The target is a DUF3788 family protein from Bacteroidota.

Target sequence: MNETMLLREKEVIPDDHTLEMAMGIVYPVYHKLMNIIKSEANGLTCQWNYYNDGKAWLMKAVWKKKTVFWLSVWEGYFKVGFFFTEKTITGIHELPISQMIKDSIPDARPVGRLIPLSINVEKTDQTDDLIQLVNYKKHLK

Starting binder: NAEEFFREFKKRVDKLKELVRNSKSKDVDNVEAILSQLEDLQEDLDDYVDESKDDEDIIDEARKLLKELEKIVYKKFFEN

The predicted pose of the binder on its target:
Amino acid sequence: MNETMLLREKEVIPDDHTLEMAMGIVYPVYHKLMNIIKSEANGLTCQWNYYNDGKAWLMKAVWKKKTVFWLSVWEGYFKVGFFFTEKTITGIHELPISQMIKDSIPDARPVGRLIPLSINVEKTDQTDDLIQLVNYKKHLK
Amino acid sequence: NAEEFFREFKKRVDKLKELVRNSKSKDVDNVEAILSQLEDLQEDLDDYVDESKDDEDIIDEARKLLKELEKIVYKKFFEN
């Protein structure tokens, strides 16, 4: 996978056209995911902000006041990042999601109190796993 | 009790300040984790306030710590 982060210019606002151009063939996957999480049934809202220290536009997906996941755009994929504590990450093993995601957990490096679970999204068939993780995160205390 | 909440809250604030100081801007996980932890602290204080009927002085002190931390975090990630 290419490790080149996109959307690095503050003046390039991540509207739908810009996202389509940046994501290319993965944009339909992004668009489908956004439609599902923003639906009335799921109720997430999405916020893009530019972070000057890292020089990148990042998106956070929020349910009520809780950040459910973060999204960044990379060449060839978009990255969806979830954060859990040691206490809350164990429940992921019980979810009906890819074994590849579960197998990545032991290799995650904590950042302070939080353990990142990152998924590089490039195919539509990854959407069901993402929704499982969204629902898991939404219902954590 | 309020003293125990404040001690733990302050400890978490201090650790997050150190994480911000040591953070490298190239690591997206660091930025996202720092902001998520700040959000967790904000939520925990809000929850404590909703459950507590007393301890206005401790709550005010916790709010001051949180406001200071918010300034440090925003200066790090949003200031040119």

Every structure and binding outcome here comes from computation, not measurement.

Here is the binder carrying R12K, D29R, V31I and E39V, which is predicted to underperform the starting design by a wide margin. Lys12 keeps a positive charge beside the target's Arg113, while Arg29 and Ile31 add contacts with target Phe83 and Asp53, respectively. The clearest loss is at binder position 39, where glutamate made hydrogen bonds to target Thr67, including its backbone. Valine's side chain cannot do that, which may explain part of the drop.

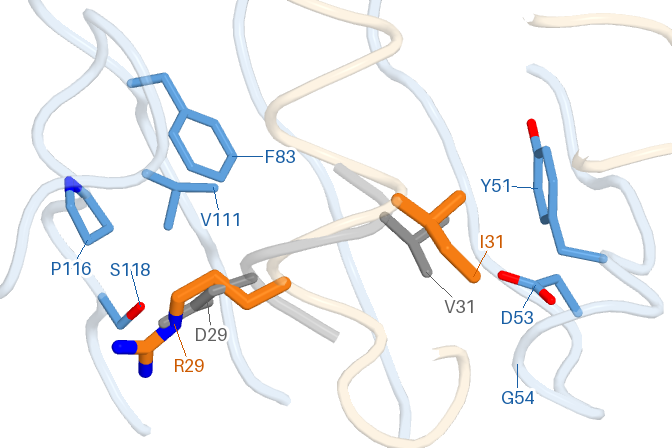
D29R and V31I near target Tyr51, Asp53, Phe83 and Pro116, with old side chains gray, new ones orange and target residues blue. These views use one predicted model apiece and draw its polar contacts as dashes; a bond that most other predictions lack is treated as absent in the text.

R12Q and K76E: predicted binding deteriorates versus the running best. Gln12 removes the repulsion with target Arg113, but also most of the contact. In the binder's third helix, Lys76 formed a salt bridge with target Asp53, and glutamate replaces that attraction with a like charge.

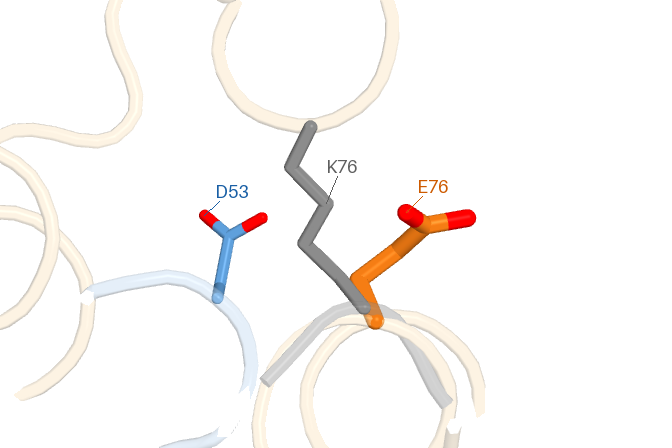
K76E beside target Asp53.

Once R12D, S25Q, E39S and D40Y are in the sequence, predicted affinity is about unchanged. Asp12 forms a salt bridge with target Arg113 and Tyr40 rests against target Thr85, while Gln25 gives up a hydrogen bond to the backbone of target Asp53. Ser39 preserves the hydrogen bonds to target Thr67, so those do not require a charge. Gains and losses may cancel, and the starting design stays.

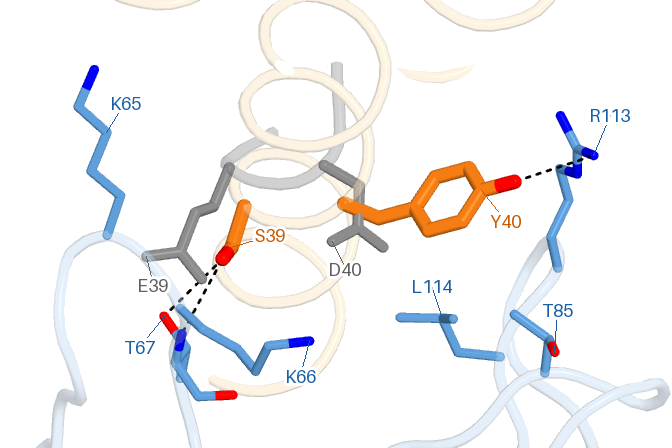
E39S and D40Y near target Lys66, Thr67, Thr85 and Leu114.

The variant with L19M, E39K, D40S and F77W binds far worse, the model predicts. It cannot be placed reliably on the target, so there are no new contacts to read. Lys39 would bring a positive charge near the target's Lys65 and Lys66, but that is only one suspect among four.

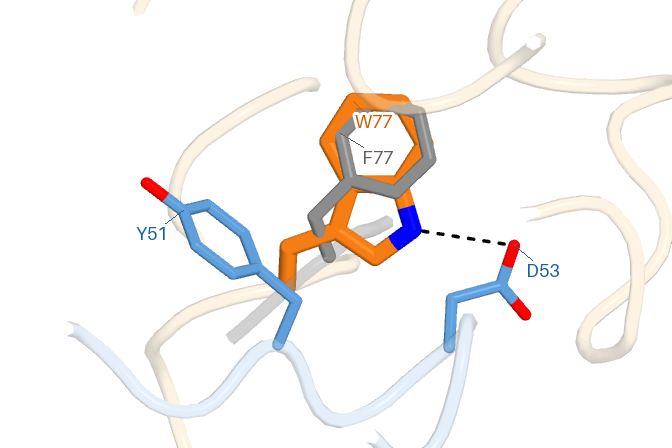
F77W with target Tyr51 and Asp53.

Next is the binder carrying R12F, V31I, D40E and F78D, which is predicted to outperform the running best. Phe12 lies against target Arg113 without the old charge repulsion, and Ile31 keeps the contact with target Tyr51. Glu40, one carbon longer than aspartate, settles against target Leu114 and forms a salt bridge with Lys141. In the binder's tail, Asp78 trades contact with target Tyr51 for additional hydrogen bonding to Asn52. The credit cannot be divided, and all four changes carry forward.

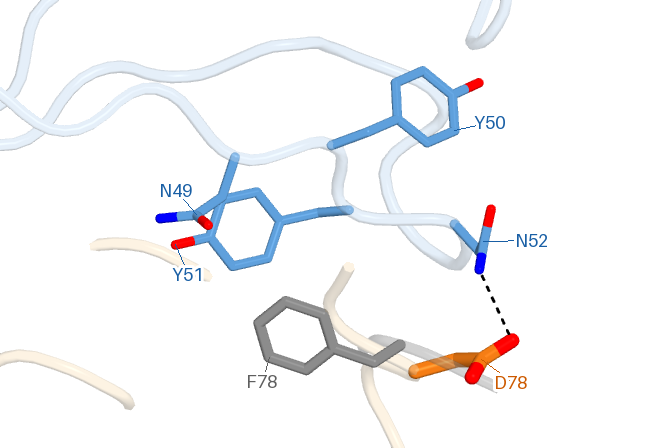
F78D alongside target Asn49, Tyr50, Tyr51 and Asn52.

K24P and L35Y: predicted binding improves over the running best. Pro24, like the lysine before it, only grazes target Asp53, though proline may stiffen this binder loop. In the second helix, Tyr35 meets the same target residues as leucine did, Tyr51 and Trp70, and its broad ring plausibly fits that aromatic surface better. The binder's Phe77 also picks up a backbone hydrogen bond with target Asn52. Both changes are kept.

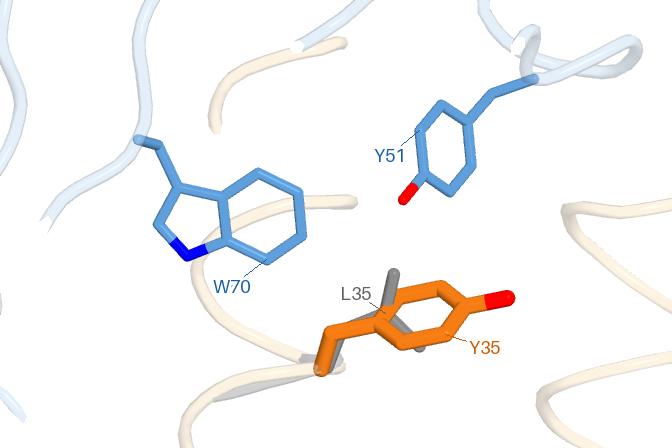
L35Y against target Tyr51 and Trp70.

Once E32V, E43S, F77S and D78N are in the sequence, predicted affinity is much lower. Val32 still touches target Trp70 and Phe83, and Ser77 still meets target Asp53, but Ser43 and Asn78 lose already faint contacts. Unchanged residues suffer too: the binder's Ile31 leaves target Tyr51, and its Glu39 loses the hydrogen bond to the backbone of target Thr67. The second helix seems to sit differently.

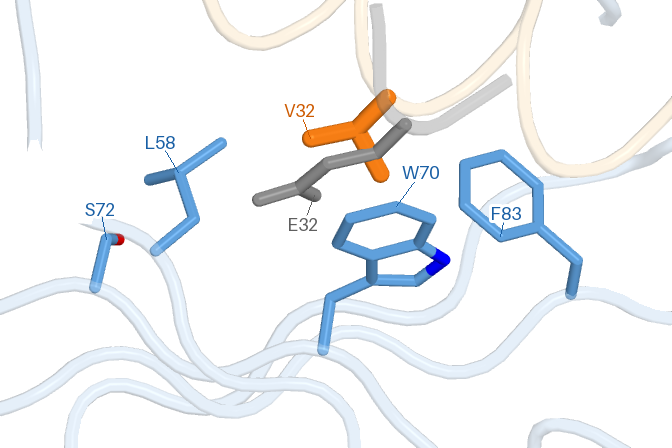
E32V among target Leu58, Trp70, Ser72 and Phe83.

The variant with K26D, E39Y, F77H and D78V is expected to bind far worse. Lys26 made a backbone hydrogen bond with target Asp53; Asp26 loses it and puts one acid near another. Tyr39 swaps the hydrogen bonds to target Thr67 for contact with Lys60 and Trp70. His77 loses the backbone bond to target Asn52, which Val78 only brushes. Three separate polar attachments disappear together.

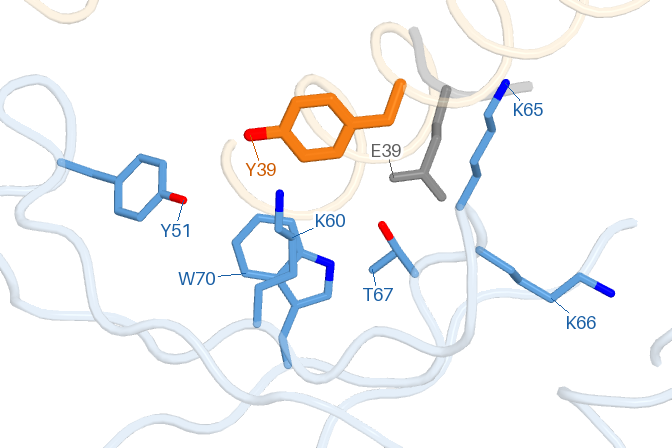
E39Y near target Lys60, Lys66, Thr67 and Trp70.

Now comes the binder carrying I31A and E43I, which is predicted to fall far short of the running best. Ala31 still touches target Tyr51, but offers much less nonpolar surface, and Ile43 hardly engages the target. Nearby, the binder's Lys26 lets go of target Asp53 and Lys55, and its Val28 leaves target Leu58. Bulk at position 31 may help seat this end of the helix.

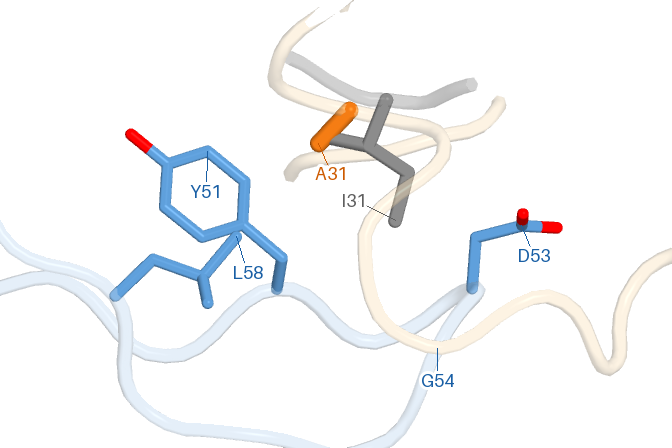
I31A near target Tyr51, Asp53, Gly54 and Leu58.

L19Y and E79N: predicted binding deteriorates versus the running best. Tyr19 reaches from the first helix to target Val111, while the binder's Gln37 loses its hydrogen bond to that residue's backbone. In the tail, Asn79 leans on target Tyr51 but lacks the backbone hydrogen bond that Glu79 made to target Asn52. The added packing apparently does not repay the lost polar contacts.

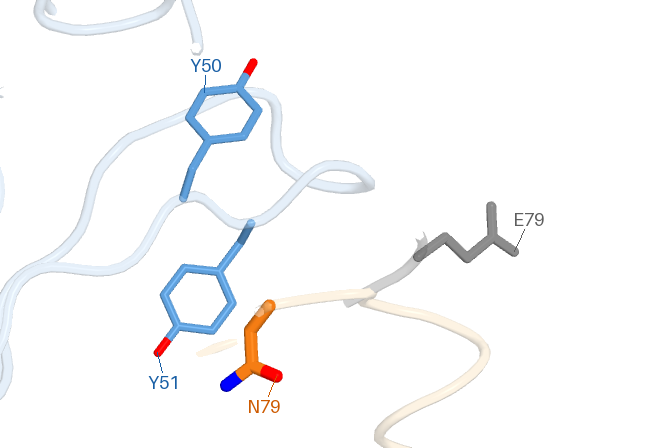
E79N beside target Tyr50 and Tyr51, with the old binder laid onto the new pose.

Once V28L, E39A, L41G and K76E are in the sequence, predicted affinity is far lower. Leu28 keeps valine's contacts with target Met5 and Leu58, but not Gly54. Ala39 gives up the hydrogen bonds to target Thr67, and Glu76 again forfeits the salt bridge with target Asp53. Gly41 removes little contact, though glycine tends to destabilize a helix.

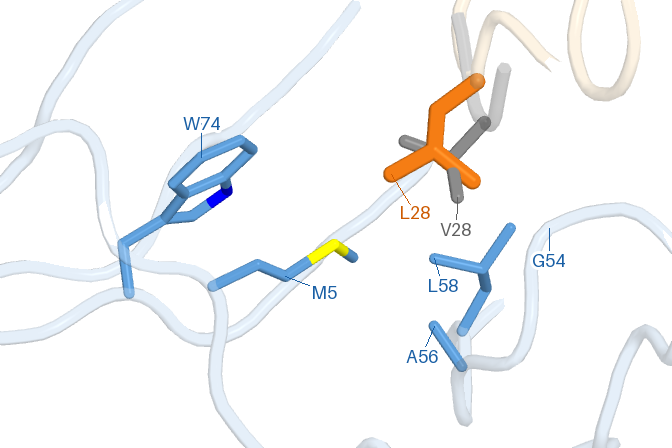
V28L among target Met5, Gly54, Leu58 and Trp74.

The variant with S25Y and E32L binds much worse in the prediction. Locally it looks attractive: Tyr25 rests on target Asp53, and Leu32 adds target Leu58 to its contacts with Trp70 and Phe83. Yet the binder's Ile31 slips off target Tyr51 and its Glu39 loses the backbone of target Thr67, just as in the variant containing E32V. That repeat suggests glutamate at 32 helps position the helix, despite its hydrophobic neighbors.

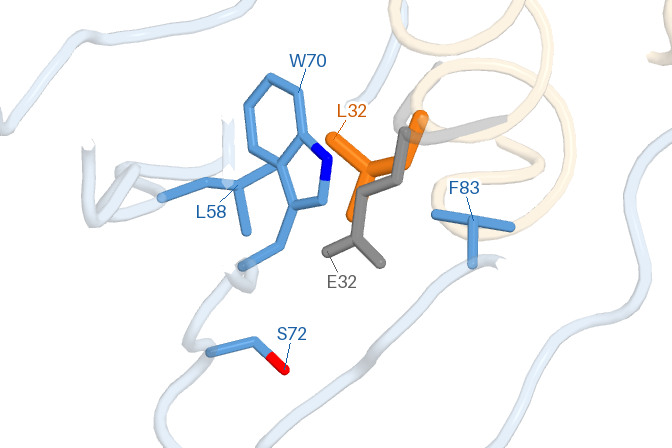
E32L among target Leu58, Trp70, Ser72 and Phe83.

Here is the binder carrying A33P, S36N, E39V and F77N, which is predicted to underperform the running best badly. No trustworthy arrangement of the complex emerges. Ala33 sat against target Phe83 and Val111, and proline there is likely to distort the main binding helix. The other changes replace residues that made hydrogen bonds to target Trp70, Thr67 and Asn52, so the cause cannot be narrowed down.

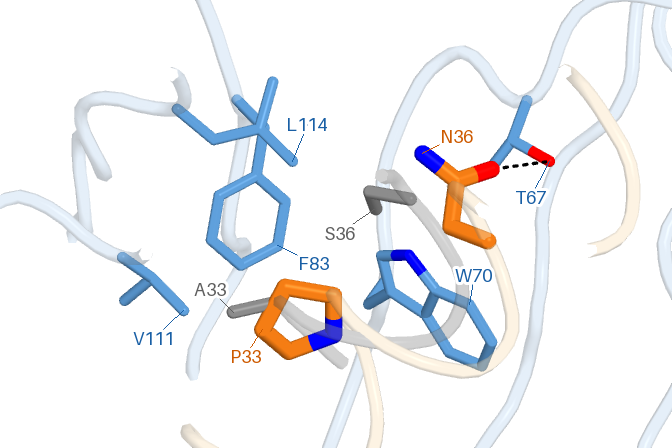
S36N and A33P near target Trp70, Phe83, Val111 and Leu114.

I31H and E79T: predicted binding deteriorates sharply versus the running best. His31 forms a hydrogen bond with target Asp53 but abandons target Tyr51. Thr79 touches that tyrosine while losing the backbone bond to target Asn52. Together with the alanine variant, this hints that position 31 is best filled by a branched, nonpolar side chain.

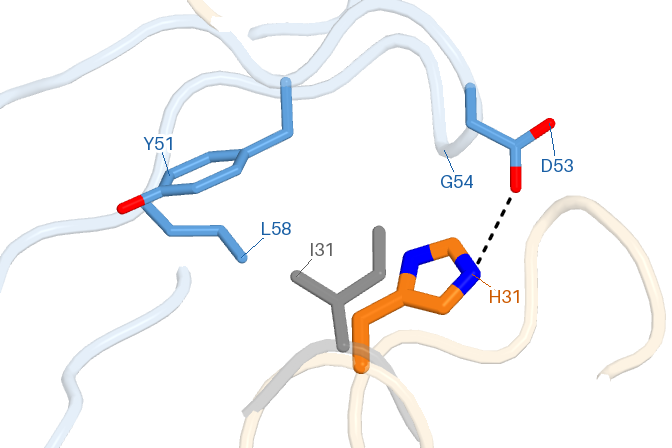
I31H near target Tyr51, Asp53, Gly54 and Leu58.

Once S25N, K26Y, D29N and L41F are in the sequence, predicted affinity is lower. Tyr26 keeps the backbone bond with target Asp53 and adds a hydrogen bond to Lys55, while Phe41 rests against target Arg113. Asn25 and Asn29 stay at the fringe. The binder's Glu40 does leave target Leu114, but the contacts do not clearly explain the decline.

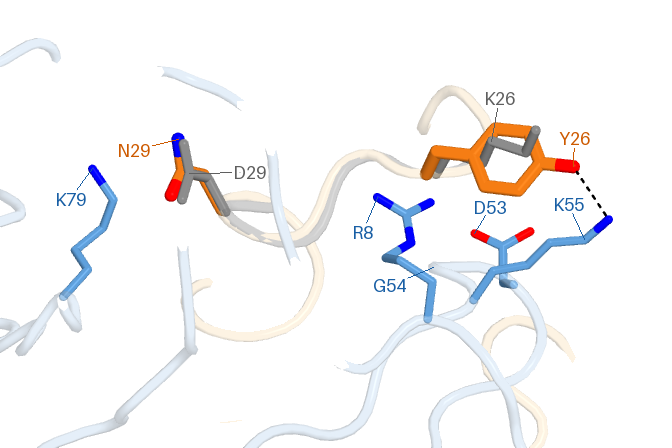
K26Y and D29N near target Arg8, Asp53, Lys55 and Lys79.

The variant with Y35T and F77W is expected to bind far worse. Trp77 looks well accommodated, touching target Tyr51 and making backbone bonds with Asn52 and Asp53. Thr35, however, reaches only target Trp70, where tyrosine also spanned Tyr51, and the binder's Glu39 pulls away from target Lys66 and Thr67. Losing the ring at 35 is a plausible cause, although tryptophan cannot be cleared.

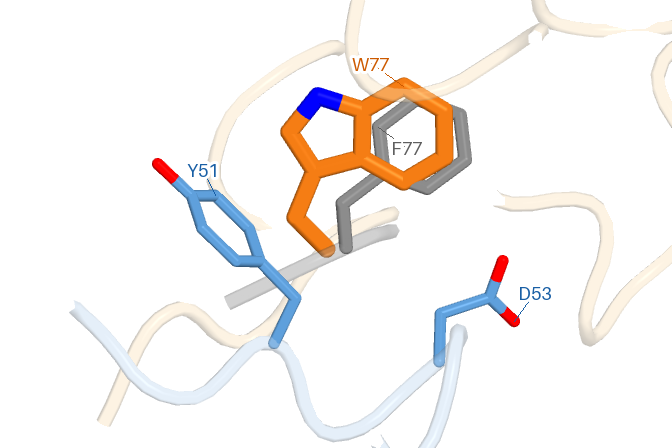
F77W beside target Tyr51 and Asp53.

Next is the binder carrying S25T and E43D, which is predicted to roughly match the running best. Thr25 skims target Asp53 as serine did, and the shorter Asp43 loses only a marginal contact with target Lys66. These conservative changes at the edge of the interface are not kept.

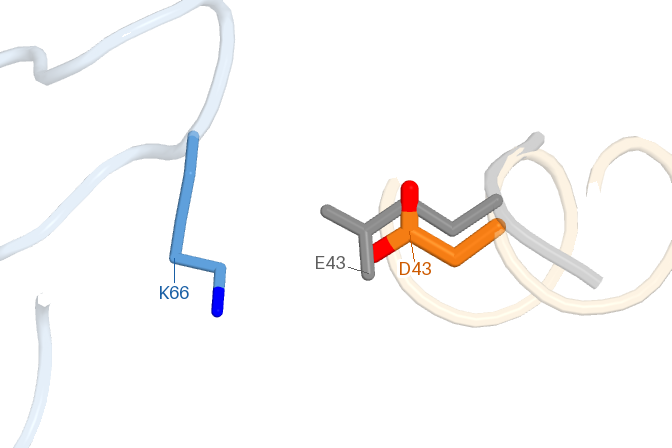
E43D near target Lys66.

K26R and E39N: predicted binding improves over the running best. Arg26 preserves the backbone bond with target Asp53 and the contact with Lys55, despite lying near the target's positive Arg8. Asn39 makes hydrogen bonds to the backbones of both target Lys65 and Thr67, a job that suits an amide able to donate and accept. The binder's Glu40 and Glu43 gain salt bridges with target Lys137 and Lys66, respectively, though its Lys76 loses the one with target Asp53. Both changes carry forward.

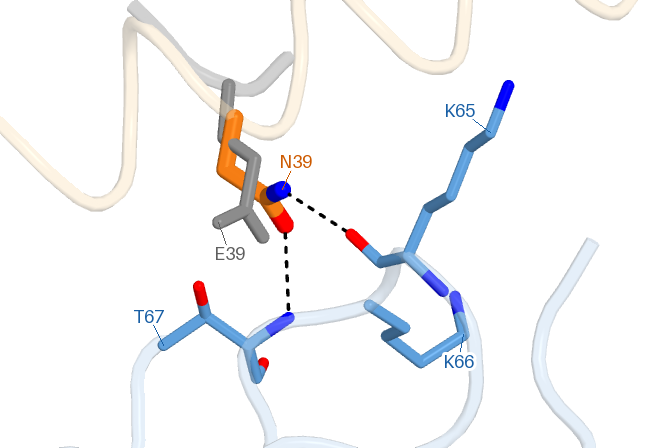
E39N beside target Lys65, Lys66 and Thr67.

Once A33I and N80I are in the sequence, predicted affinity is essentially unchanged. Ile33 adds target Leu114 to alanine's contacts, and Ile80 lies against target Tyr50 while retaining the backbone bond to it. The binder's Asp78 and Glu79 each lose a hydrogen bond, to target Asn52 and Asn49, perhaps offsetting those gains. Neither change is kept.

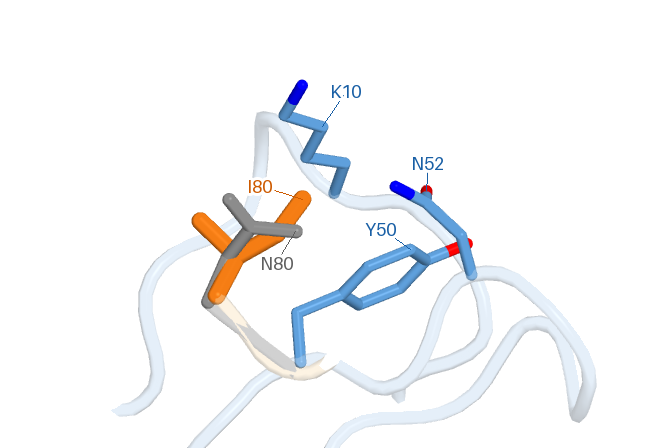
N80I near target Lys10, Tyr50 and Asn52.

The overall best design combines R12F, K24P, K26R, V31I, L35Y, E39N, D40E and F78D. It is predicted to bind far better than the start, with a confidently modelled interface.

Final binder: NAEEFFREFKKFVDKLKELVRNSPSRDVDNIEAIYSQLNELQEDLDDYVDESKDDEDIIDEARKLLKELEKIVYKKFDEN

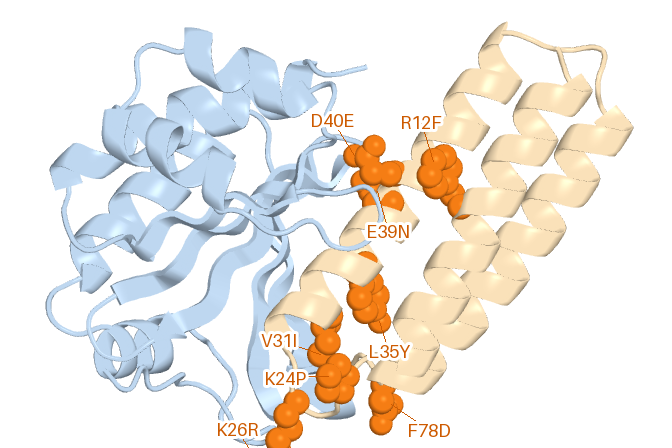
The whole final complex, with the target pale blue, the binder pale orange and side chains that differ from the start as orange spheres.

Since every variant combines changes, the preferences at single positions are inferences. The predictions favor a binder whose second helix covers the target's Tyr51, Trp70 and Phe83. That means a branched nonpolar residue at binder position 31, glutamate at 32 and an aromatic ring at 35. Alanine or isoleucine fits at 33, while Ser36 and Gln37 supply hydrogen bonds to target Trp70 and the backbone of Val111.

Around that core, the predictions favor polar attachments. Binder position 39 suits a compact hydrogen-bonding side chain, with asparagine in the best design, facing the target backbone from Lys65 to Thr67. Acids at binder positions 40, 43, 44 and 46 pair with target Lys137, Lys66, Arg113 and Lys65, and Phe12 meets Arg113 without repelling it. Lysine or arginine at 26 holds the binder's loop against target Asp53, while Phe77 and the following tail make backbone bonds along target Tyr50 to Asp53.

The predictions argue against acids at binder positions 26 and 76, aliphatic replacements for Glu32, shrinking 31 or 35, and nonpolar, aromatic or positive side chains at 39. Proline or glycine within the binding helix and any replacement of Phe77 appear only in variants predicted to be much weaker. Above all, they discourage adding local packing at the expense of hydrogen bonds to the target's backbone.